# Side-chain swaps in a minibinder against a Clostridium NUDIX hydrolase

Target, a NUDIX hydrolase from Clostridium: MEKRIVVVVKGIIKFKNKLLIVKRSDNDDVCPGEWEFPGGKIDFGERPEDALIREIGEEVGLAIKIEGILYTWTTMLNKYKQYIGLNYFCISESDHVTISFEHSDYKWVDEKEIKEYIKDEDILNKLRKIDLDNNKI

Starting minibinder: GSFTSEERILFRIAEIIASGDPSDANMARLMRYLRAYLGDEDDAEKRAFIVEQAEENFSPEKLAAFLAALERLQ

A model of the two together, with the target as the first chain:
Amino acid sequence: MEKRIVVVVKGIIKFKNKLLIVKRSDNDDVCPGEWEFPGGKIDFGERPEDALIREIGEEVGLAIKIEGILYTWTTMLNKYKQYIGLNYFCISESDHVTISFEHSDYKWVDEKEIKEYIKDEDILNKLRKIDLDNNKI
Amino acid sequence: GSFTSEERILFRIAEIIASGDPSDANMARLMRYLRAYLGDEDDAEKRAFIVEQAEENFSPEKLAAFLAALERLQ
């Protein structure tokens, strides 16, 4: 089988002192009600930042300014398919969210609240790099 | 873009494995995801691939715990 790489972009989106998280649909057969950062796959020929702006517009209805990559990750689906993730720190000037079909809810959470929703300790550690008061990594 | 159910499960599994040193709570979560990912037939190729990823990423202590928990899934 032919080997493939799929690139995924995720937005860690700030408004004031809060970060945006979105909730999986309650009828999701795998991860019902789990919270995550919004994002999606890059289309062939698309720049990563353009893909993120597009996916965020589609999923949560926000315009964003991308500040930079906070962290990357990779995984293999099988011997032939690799995923590479690019998780960007982003700024929104609005907190007006319109969620898409894929999600059932959204929430703006501060630094203390996010531990109640994001359970991955490695991700939480990476989020501590963000200087929320100065919009910097 | 939409992700398949298999992709969504795999991303959760991958996040926990990449941490290298998951908490007991995250190990328990990993086992729930693996039951869904491997299915009732316990897909041998998927299982072997996940074990390989754990061997590359987990500390010796967590790898031993993972392998023991994985054996109990059956």
């Amino acid at each position: 089988m032919e080997k493939r790489i799929v690139v995924v972009v995720k937005g860690i989106i700030k408004f004031k002192n809060k970060l945006l998280i979105v909730k999986r649909s309650d009828n999701d057969d795998v991860c019902p009600g789990e919270w995550e950062f919004p994002g999606g796959k890059i289309d062939f020929g698309e720049r990563p930042e353009d893909a993120l702006i597009r996916e965020i517009g589609e999923e949560v209805g926000l315009a964003i300014k991308i500040e930079g990559i906070l962290y990357t990750w990779t995984t293999m689906l099988n011997k032939y398919k690799q995923y590479i993730g690019l998780n960007y720190f982003c700024i929104s000037e609005s907190d007006h969210v319109t969620i898409s079909f894929e999600h059932s809810d959204y929430k703006w959470v501060d630094e203390k609240e996010i531990k109640e929703y994001i359970k991955d300790e490695d991700i939480l550690n990476k989020l501590r790099k963000i200087d929320l008061d100065n919009n910097k990594i | 873009g939409s992700f398949t159910s298999e992709e969504r499960i795999l991303f959760r599994i991958a996040e926990i494995i990449a941490s290298g040193d998951p908490s007991d709570a995250n190990m328990a979560r990993l086992m729930r995801y693996l039951r869904a990912y491997l299915g009732d037939e316990d897909d041998a190729e998927k299982r072997a691939f996940i074990v390989e990823q754990a061997e590359e990423n987990f500390s010796p202590e967590k790898l031993a715990a993972f392998l023991a928990a994985l054996e109990r899934l059956q």

Every structure and binding outcome below was computed, and none was measured.

## Helix 1 and the following loop

Step 1. Against the starting design, the first reference, R12M was predicted to lose on binding. Binder Arg12 had formed salt bridges with target Glu34 and Glu36, and with methionine the binder could not be placed reliably. Putting a greasy side chain beside those carboxylates may have mattered more than losing the bridges themselves.

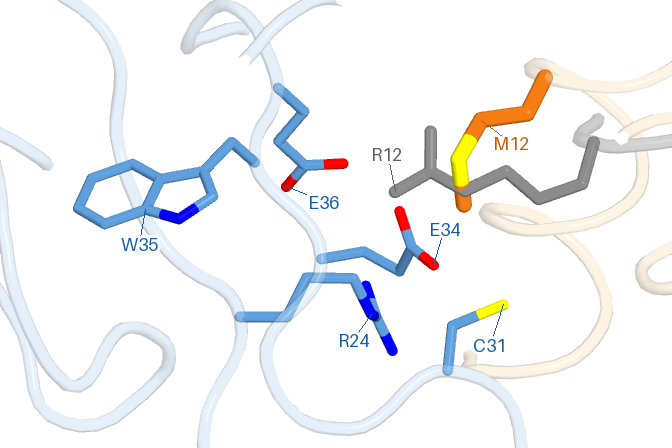
R12M near target Arg24, Glu34 and Glu36, with the old side chain gray, the new one orange and target residues blue. Each close-up shows one of several predicted models, with close polar atoms joined by dashes; the text follows the consensus of the predictions, so the two can differ.

Step 2. F11Y was predicted to disfavor binding to the target. Binder Phe11 had rested against target Trp73, Thr75 and Tyr83, while the variant had no dependable pose. Tyrosine adds only a hydroxyl, so this largely aromatic patch may have lacked room or a hydrogen-bond partner for it.

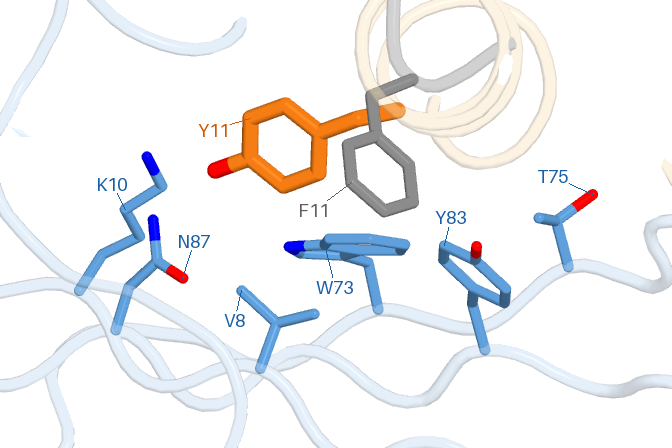
F11Y among target Val8, Trp73, Thr75 and Tyr83.

Step 3. In the E6I+E15K+S23W variant, modelled recognition of the target was poorer. Binder Glu6 had leaned on target Leu77, Glu15 had sat near the like charge of target Asp120, and Ser23, in the loop, had no lasting contact. Lysine could in principle have relieved the repulsion, but the variant's placement was uncertain and no single swap could be blamed.

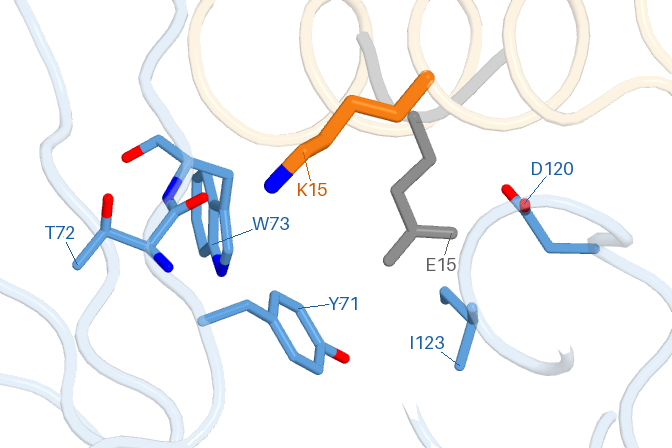
E15K near target Trp73, Asp120 and Ile123, with the variant laid onto the earlier pose.

## Helices 3 and 1 along the target's strands

Step 4. Against the reference, F49I was predicted to win on binding. Binder Phe49 in helix 3 had covered target Met76, Leu77 and Asn78, and isoleucine kept Met76 and Asn78. Among other shifts, binder Leu10 reached target Thr75, Phe11 traded that threonine for target Val8, and binder Tyr37 lost its hydrogen bond to the target's Leu77 backbone. The smaller side chain perhaps let helix 1 settle better. This variant became the reference.

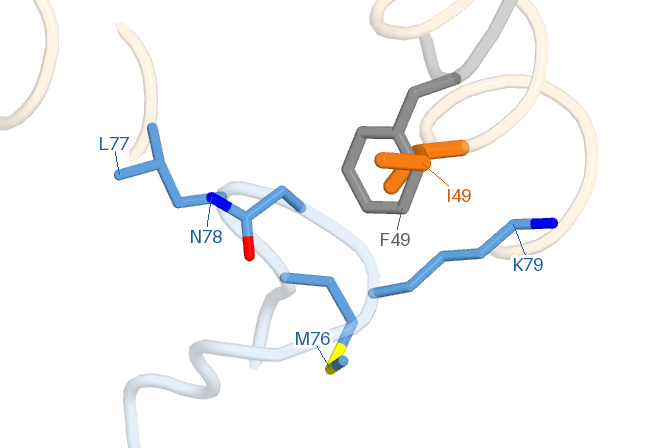
F49I beside target Met76, Leu77 and Asn78.

Step 5. A14K in helix 1 strongly disfavored predicted binding. Binder Ala14 had fitted against target Trp73 and Thr75, and lysine left no trustworthy model of the complex. A site suited to a methyl group probably could not take a long, charged chain.

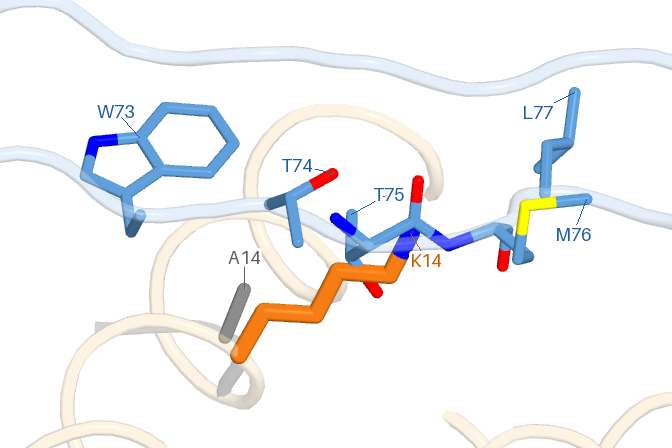
A14K near target Trp73 and Thr75, with the variant laid onto the earlier pose.

Step 6. In the E7W variant, computed recognition was far poorer. Binder Glu7 had made a salt bridge with target Lys81 and had both touched and hydrogen-bonded to target Tyr83. With tryptophan, no convincing pose emerged, plausibly because a bulky neutral ring had replaced an acid suited to the target's nearby lysines.

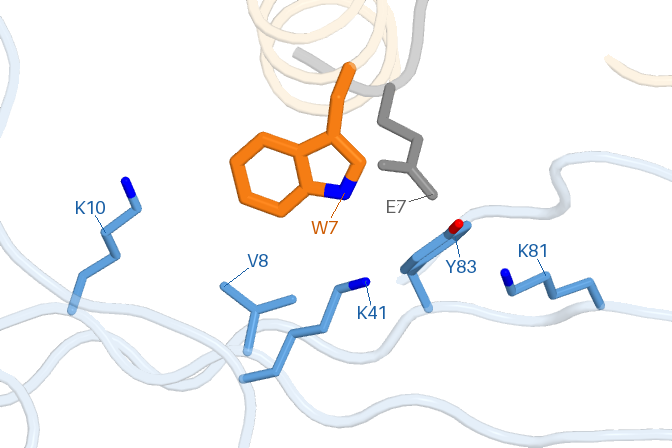
E7W near target Lys41, Lys81 and Tyr83, with the variant laid onto the earlier pose.

Step 7. L10E was predicted to beat the reference on binding by a wide margin. Binder Leu10 had lain against target Thr75, Leu77 and Tyr83. Glutamate still touched Leu77 and Tyr83, and added a salt bridge to target Lys81 and a hydrogen bond to Tyr83. Its methylenes apparently preserved some packing while its carboxylate found polar partners.

The pose shifted as well. Binder Glu7 gave up its bonds to those same partners, and Glu6 left target Leu77. Binder Ser2 gained a backbone hydrogen bond to target Lys41, and Arg8 met target Val30 and Cys31. The reference now carried F49I+L10E.

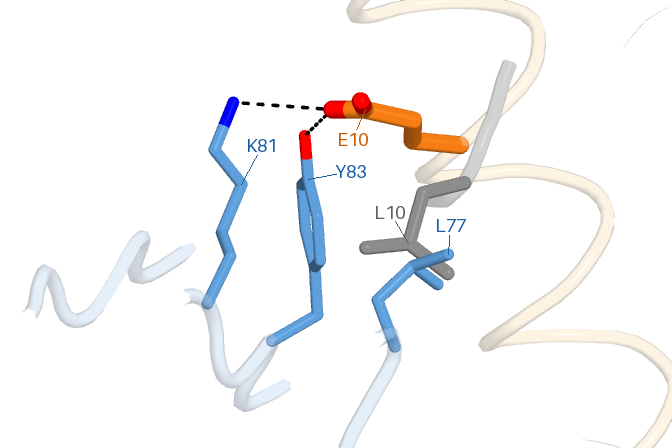
L10E with target Leu77, Lys81 and Tyr83, the old binder laid onto the new pose.

## The N-terminal loop and helix 1

Step 8. F3Y in the N-terminal loop was expected to disfavor binding. Binder Phe3 had nestled against target Val8, Gly40 and Lys41, and tyrosine lost the Lys41 contact. Binder Ser5 also lost its hydrogen bond to target Asp29, and Arg8 left target Cys31. The hydroxyl may have nudged the loop aside, at a cost that new packing elsewhere did not repay.

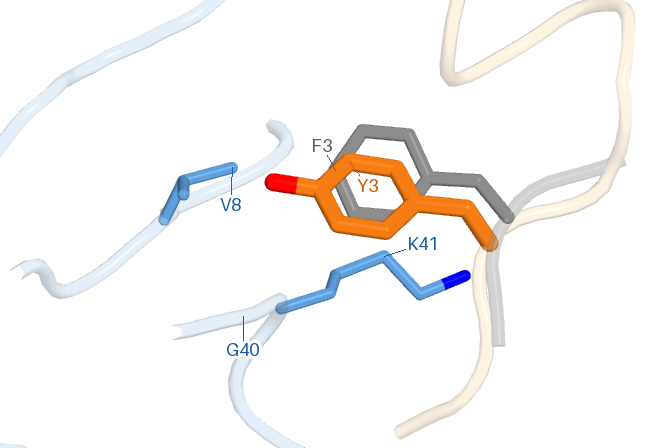
F3Y beside target Val8, Gly40 and Lys41.

Step 9. In the R12N variant, predicted recognition was intact. Binder Arg12 had touched target Cys31 and paired with target Glu34, whereas asparagine only grazed Cys31. The salt bridge therefore seemed dispensable in this pose. A small polar residue may suit the site better than methionine, although R12M was made in a different background. The reference stayed as it was.

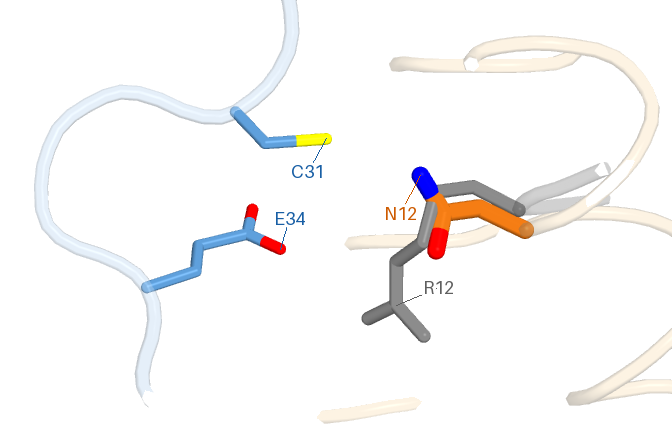
R12N beside target Cys31 and Glu34.

## Contacts across the helical bundle

Step 10. Against the reference, I49E was predicted to tie on binding. Binder Ile49 by now lay against target Asn78 and Lys79, and glutamate kept only Asn78. Elsewhere, binder Arg12 gained a salt bridge to target Glu36 but approached the positive target residues Lys10 and Arg24. Position 49 apparently did not require a hydrophobic residue. The swap was not adopted at this step.

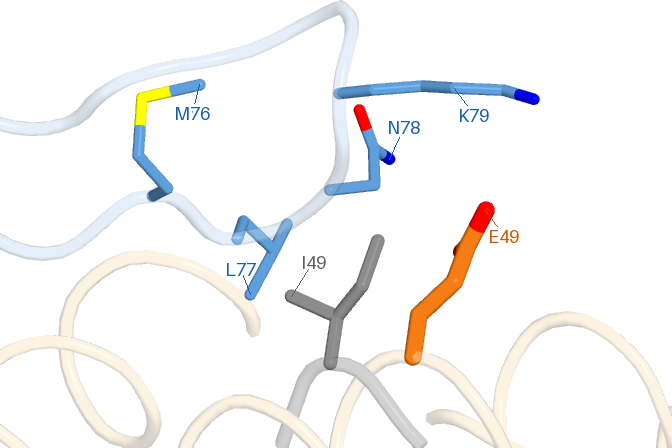
I49E near target Met76, Asn78 and Lys79.

Step 11. R32Q in helix 2 had a neutral influence on computed binding. Binder Arg32 had only brushed target Val30 and Glu34, and glutamine made no consistent contact. There was probably little to lose at this peripheral site, and the reference kept arginine.

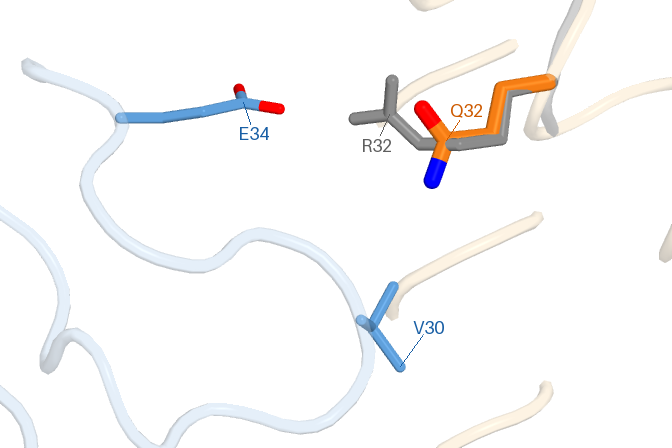
R32Q near target Val30 and Glu34.

Step 12. In the S19E variant, modelled recognition was far poorer. Binder Ser19 in helix 1 had lightly touched target Asp120, Asp122 and Ile123, while glutamate found no stable partner. The pose moved and the N-terminal contacts rearranged, with binder Ser2 and Ser5 losing hydrogen bonds to target Lys41 and Asp29, respectively. Repulsion from the aspartates near position 19 may have displaced the helix.

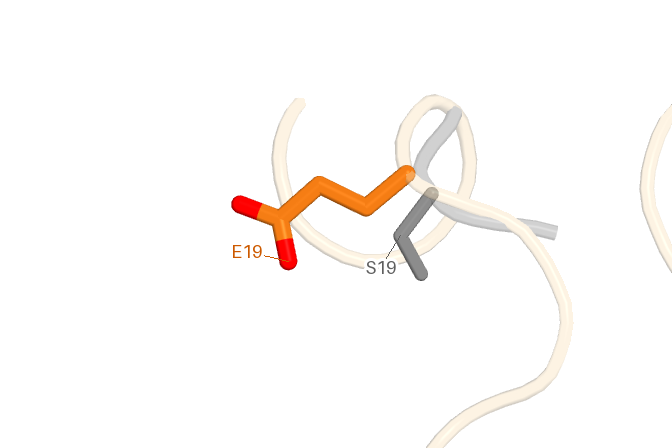
S19E with the old binder laid onto the new pose and no target residue close enough to draw.

Step 13. R12N+I49E+Q53S was predicted to win on binding against the reference. Binder Asn12 gave up arginine's contacts with target Cys31 and Glu34 and only skimmed target Arg24. Binder Glu49 lost target Lys79 but stayed against Asn78 and now hydrogen-bonded to it. Binder Ser53 kept glutamine's hydrogen bond to the target's Met76 backbone while shedding its packing against Thr75 and Met76.

Elsewhere, binder Glu10, Ser19 and Asn26 gained packing with target Lys81, Asp122 and Asp120, respectively, while binder Ser5 and Arg8 lost contacts. R12N and I49E had each been neutral, but Q53S was never tried alone, so the gain could have come from it or from the combination. All three swaps entered the reference.

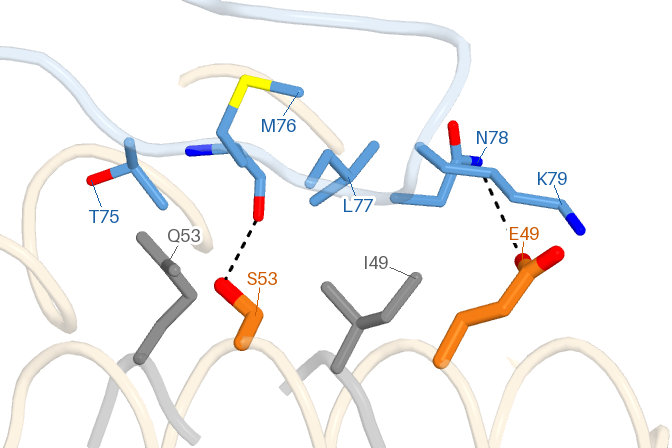
I49E+Q53S along target Thr75, Met76, Leu77 and Asn78.

## The first turns of helix 1

Step 14. S5D had a neutral influence on predicted binding. Binder Ser5 no longer held target Asp29, and aspartate likewise made no lasting contact. The side chain was presumably exposed enough to tolerate a charge. Serine was retained.

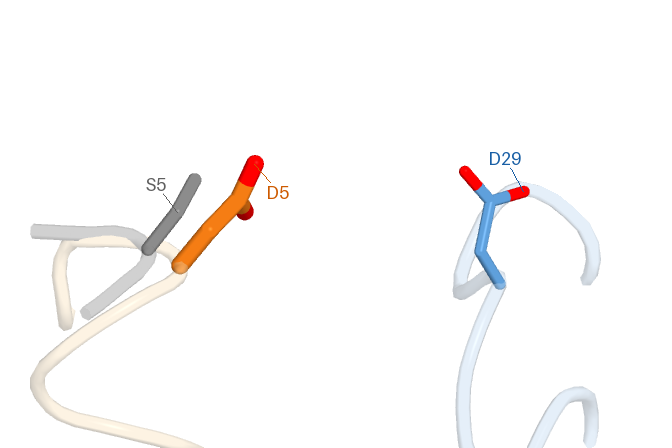
S5D near target Asp29.

Step 15. In the E7R variant, computed recognition was poorer. Binder Glu7 had by now formed a salt bridge with target Lys41. Arginine still lay against that lysine but brought positive charge close to it and to target Arg4, and binder Ser2 lost its backbone hydrogen bond to Lys41. Attraction had probably turned into repulsion.

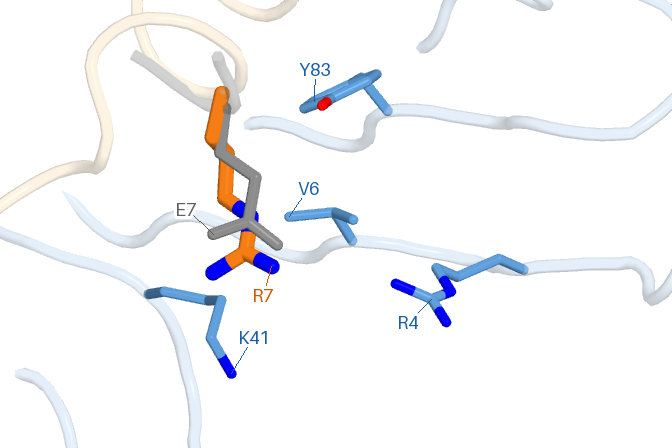
E7R near target Arg4 and Lys41.

Step 16. Against the reference, E10Y was predicted to lose heavily on binding. Binder Glu10 had fitted among target Leu77, Lys81 and Tyr83, pairing with the lysine and hydrogen-bonding to the tyrosine. The variant could not be positioned with confidence. A neutral ring could not replace the salt bridge and may also have crowded the site.

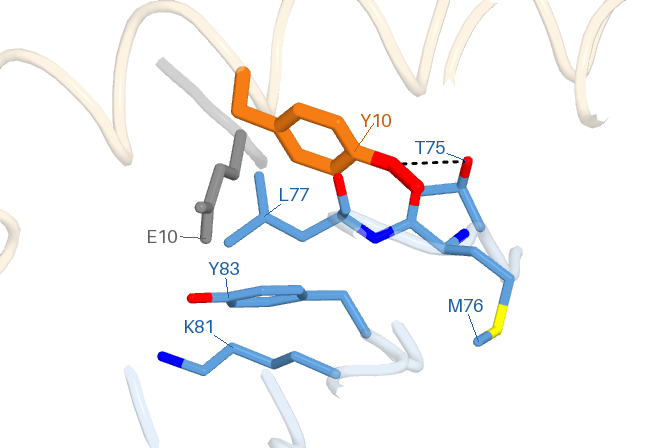
E10Y among target Leu77, Lys81 and Tyr83.

## Helix 3 beside target Asn78

Step 17. E49V was predicted to disfavor binding. Binder Glu49 had touched and hydrogen-bonded to target Asn78, whereas valine lay across target Met76, Leu77 and Asn78 without that bond. Binder Tyr37 picked up a hydrogen bond to Asn78, and Ser19 lost its packing with target Asp122. Glutamate's bond may have mattered in this background, but isoleucine had earlier tied with glutamate, so the contacts did not fully explain the loss.

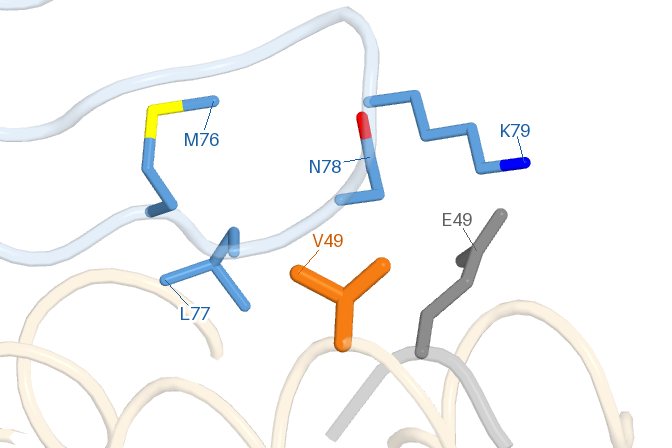
E49V beside target Met76, Leu77 and Asn78.

## The whole interface

The best design came from step 13 and carried L10E+R12N+F49E+Q53S. Its predicted binding was far better than that of the start.

Final sequence: GSFTSEERIEFNIAEIIASGDPSDANMARLMRYLRAYLGDEDDAEKRAEIVESAEENFSPEKLAAFLAALERLQ

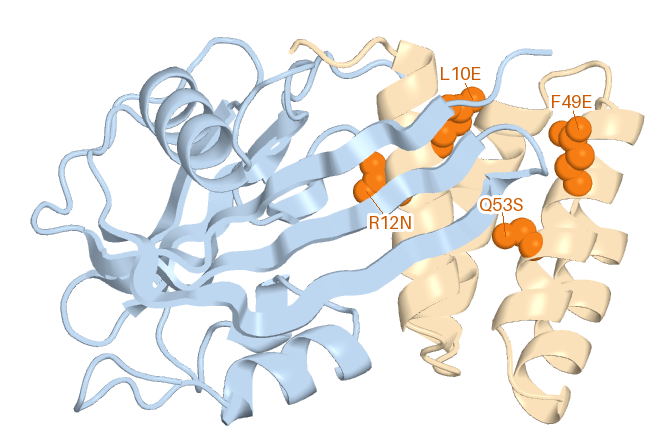
The final complex, with the target pale blue, the binder pale orange and the side chains that differ from the start as orange spheres.

The predictions favored a binder whose first helix lay across target Trp73, Thr75, Leu77 and Tyr83. At binder position 10, glutamate did far better than leucine or tyrosine, probably because it combined packing with bonds to target Lys81 and Tyr83. The models also preferred an acid at position 7 near target Lys41, a small residue at 14, and phenylalanine over tyrosine at 3 and 11.

On helix 3, the favored combination had binder Glu49 and Ser53 hydrogen-bonding to target Asn78 and the Met76 backbone, and broader hydrophobic contact at 49 was no guarantee of improvement. Binder positions 5 and 32 tolerated the polar swaps tried, and position 12 accepted asparagine in place of its salt-bridging arginine.

The predictions argued against tryptophan or arginine at binder position 7, tyrosine at 10, methionine at 12, lysine at 14, and an acid at 19, which faced target Asp120 and Asp122. Overall, they favored modestly sized side chains along the target's strands, with acids placed where target lysines could meet them.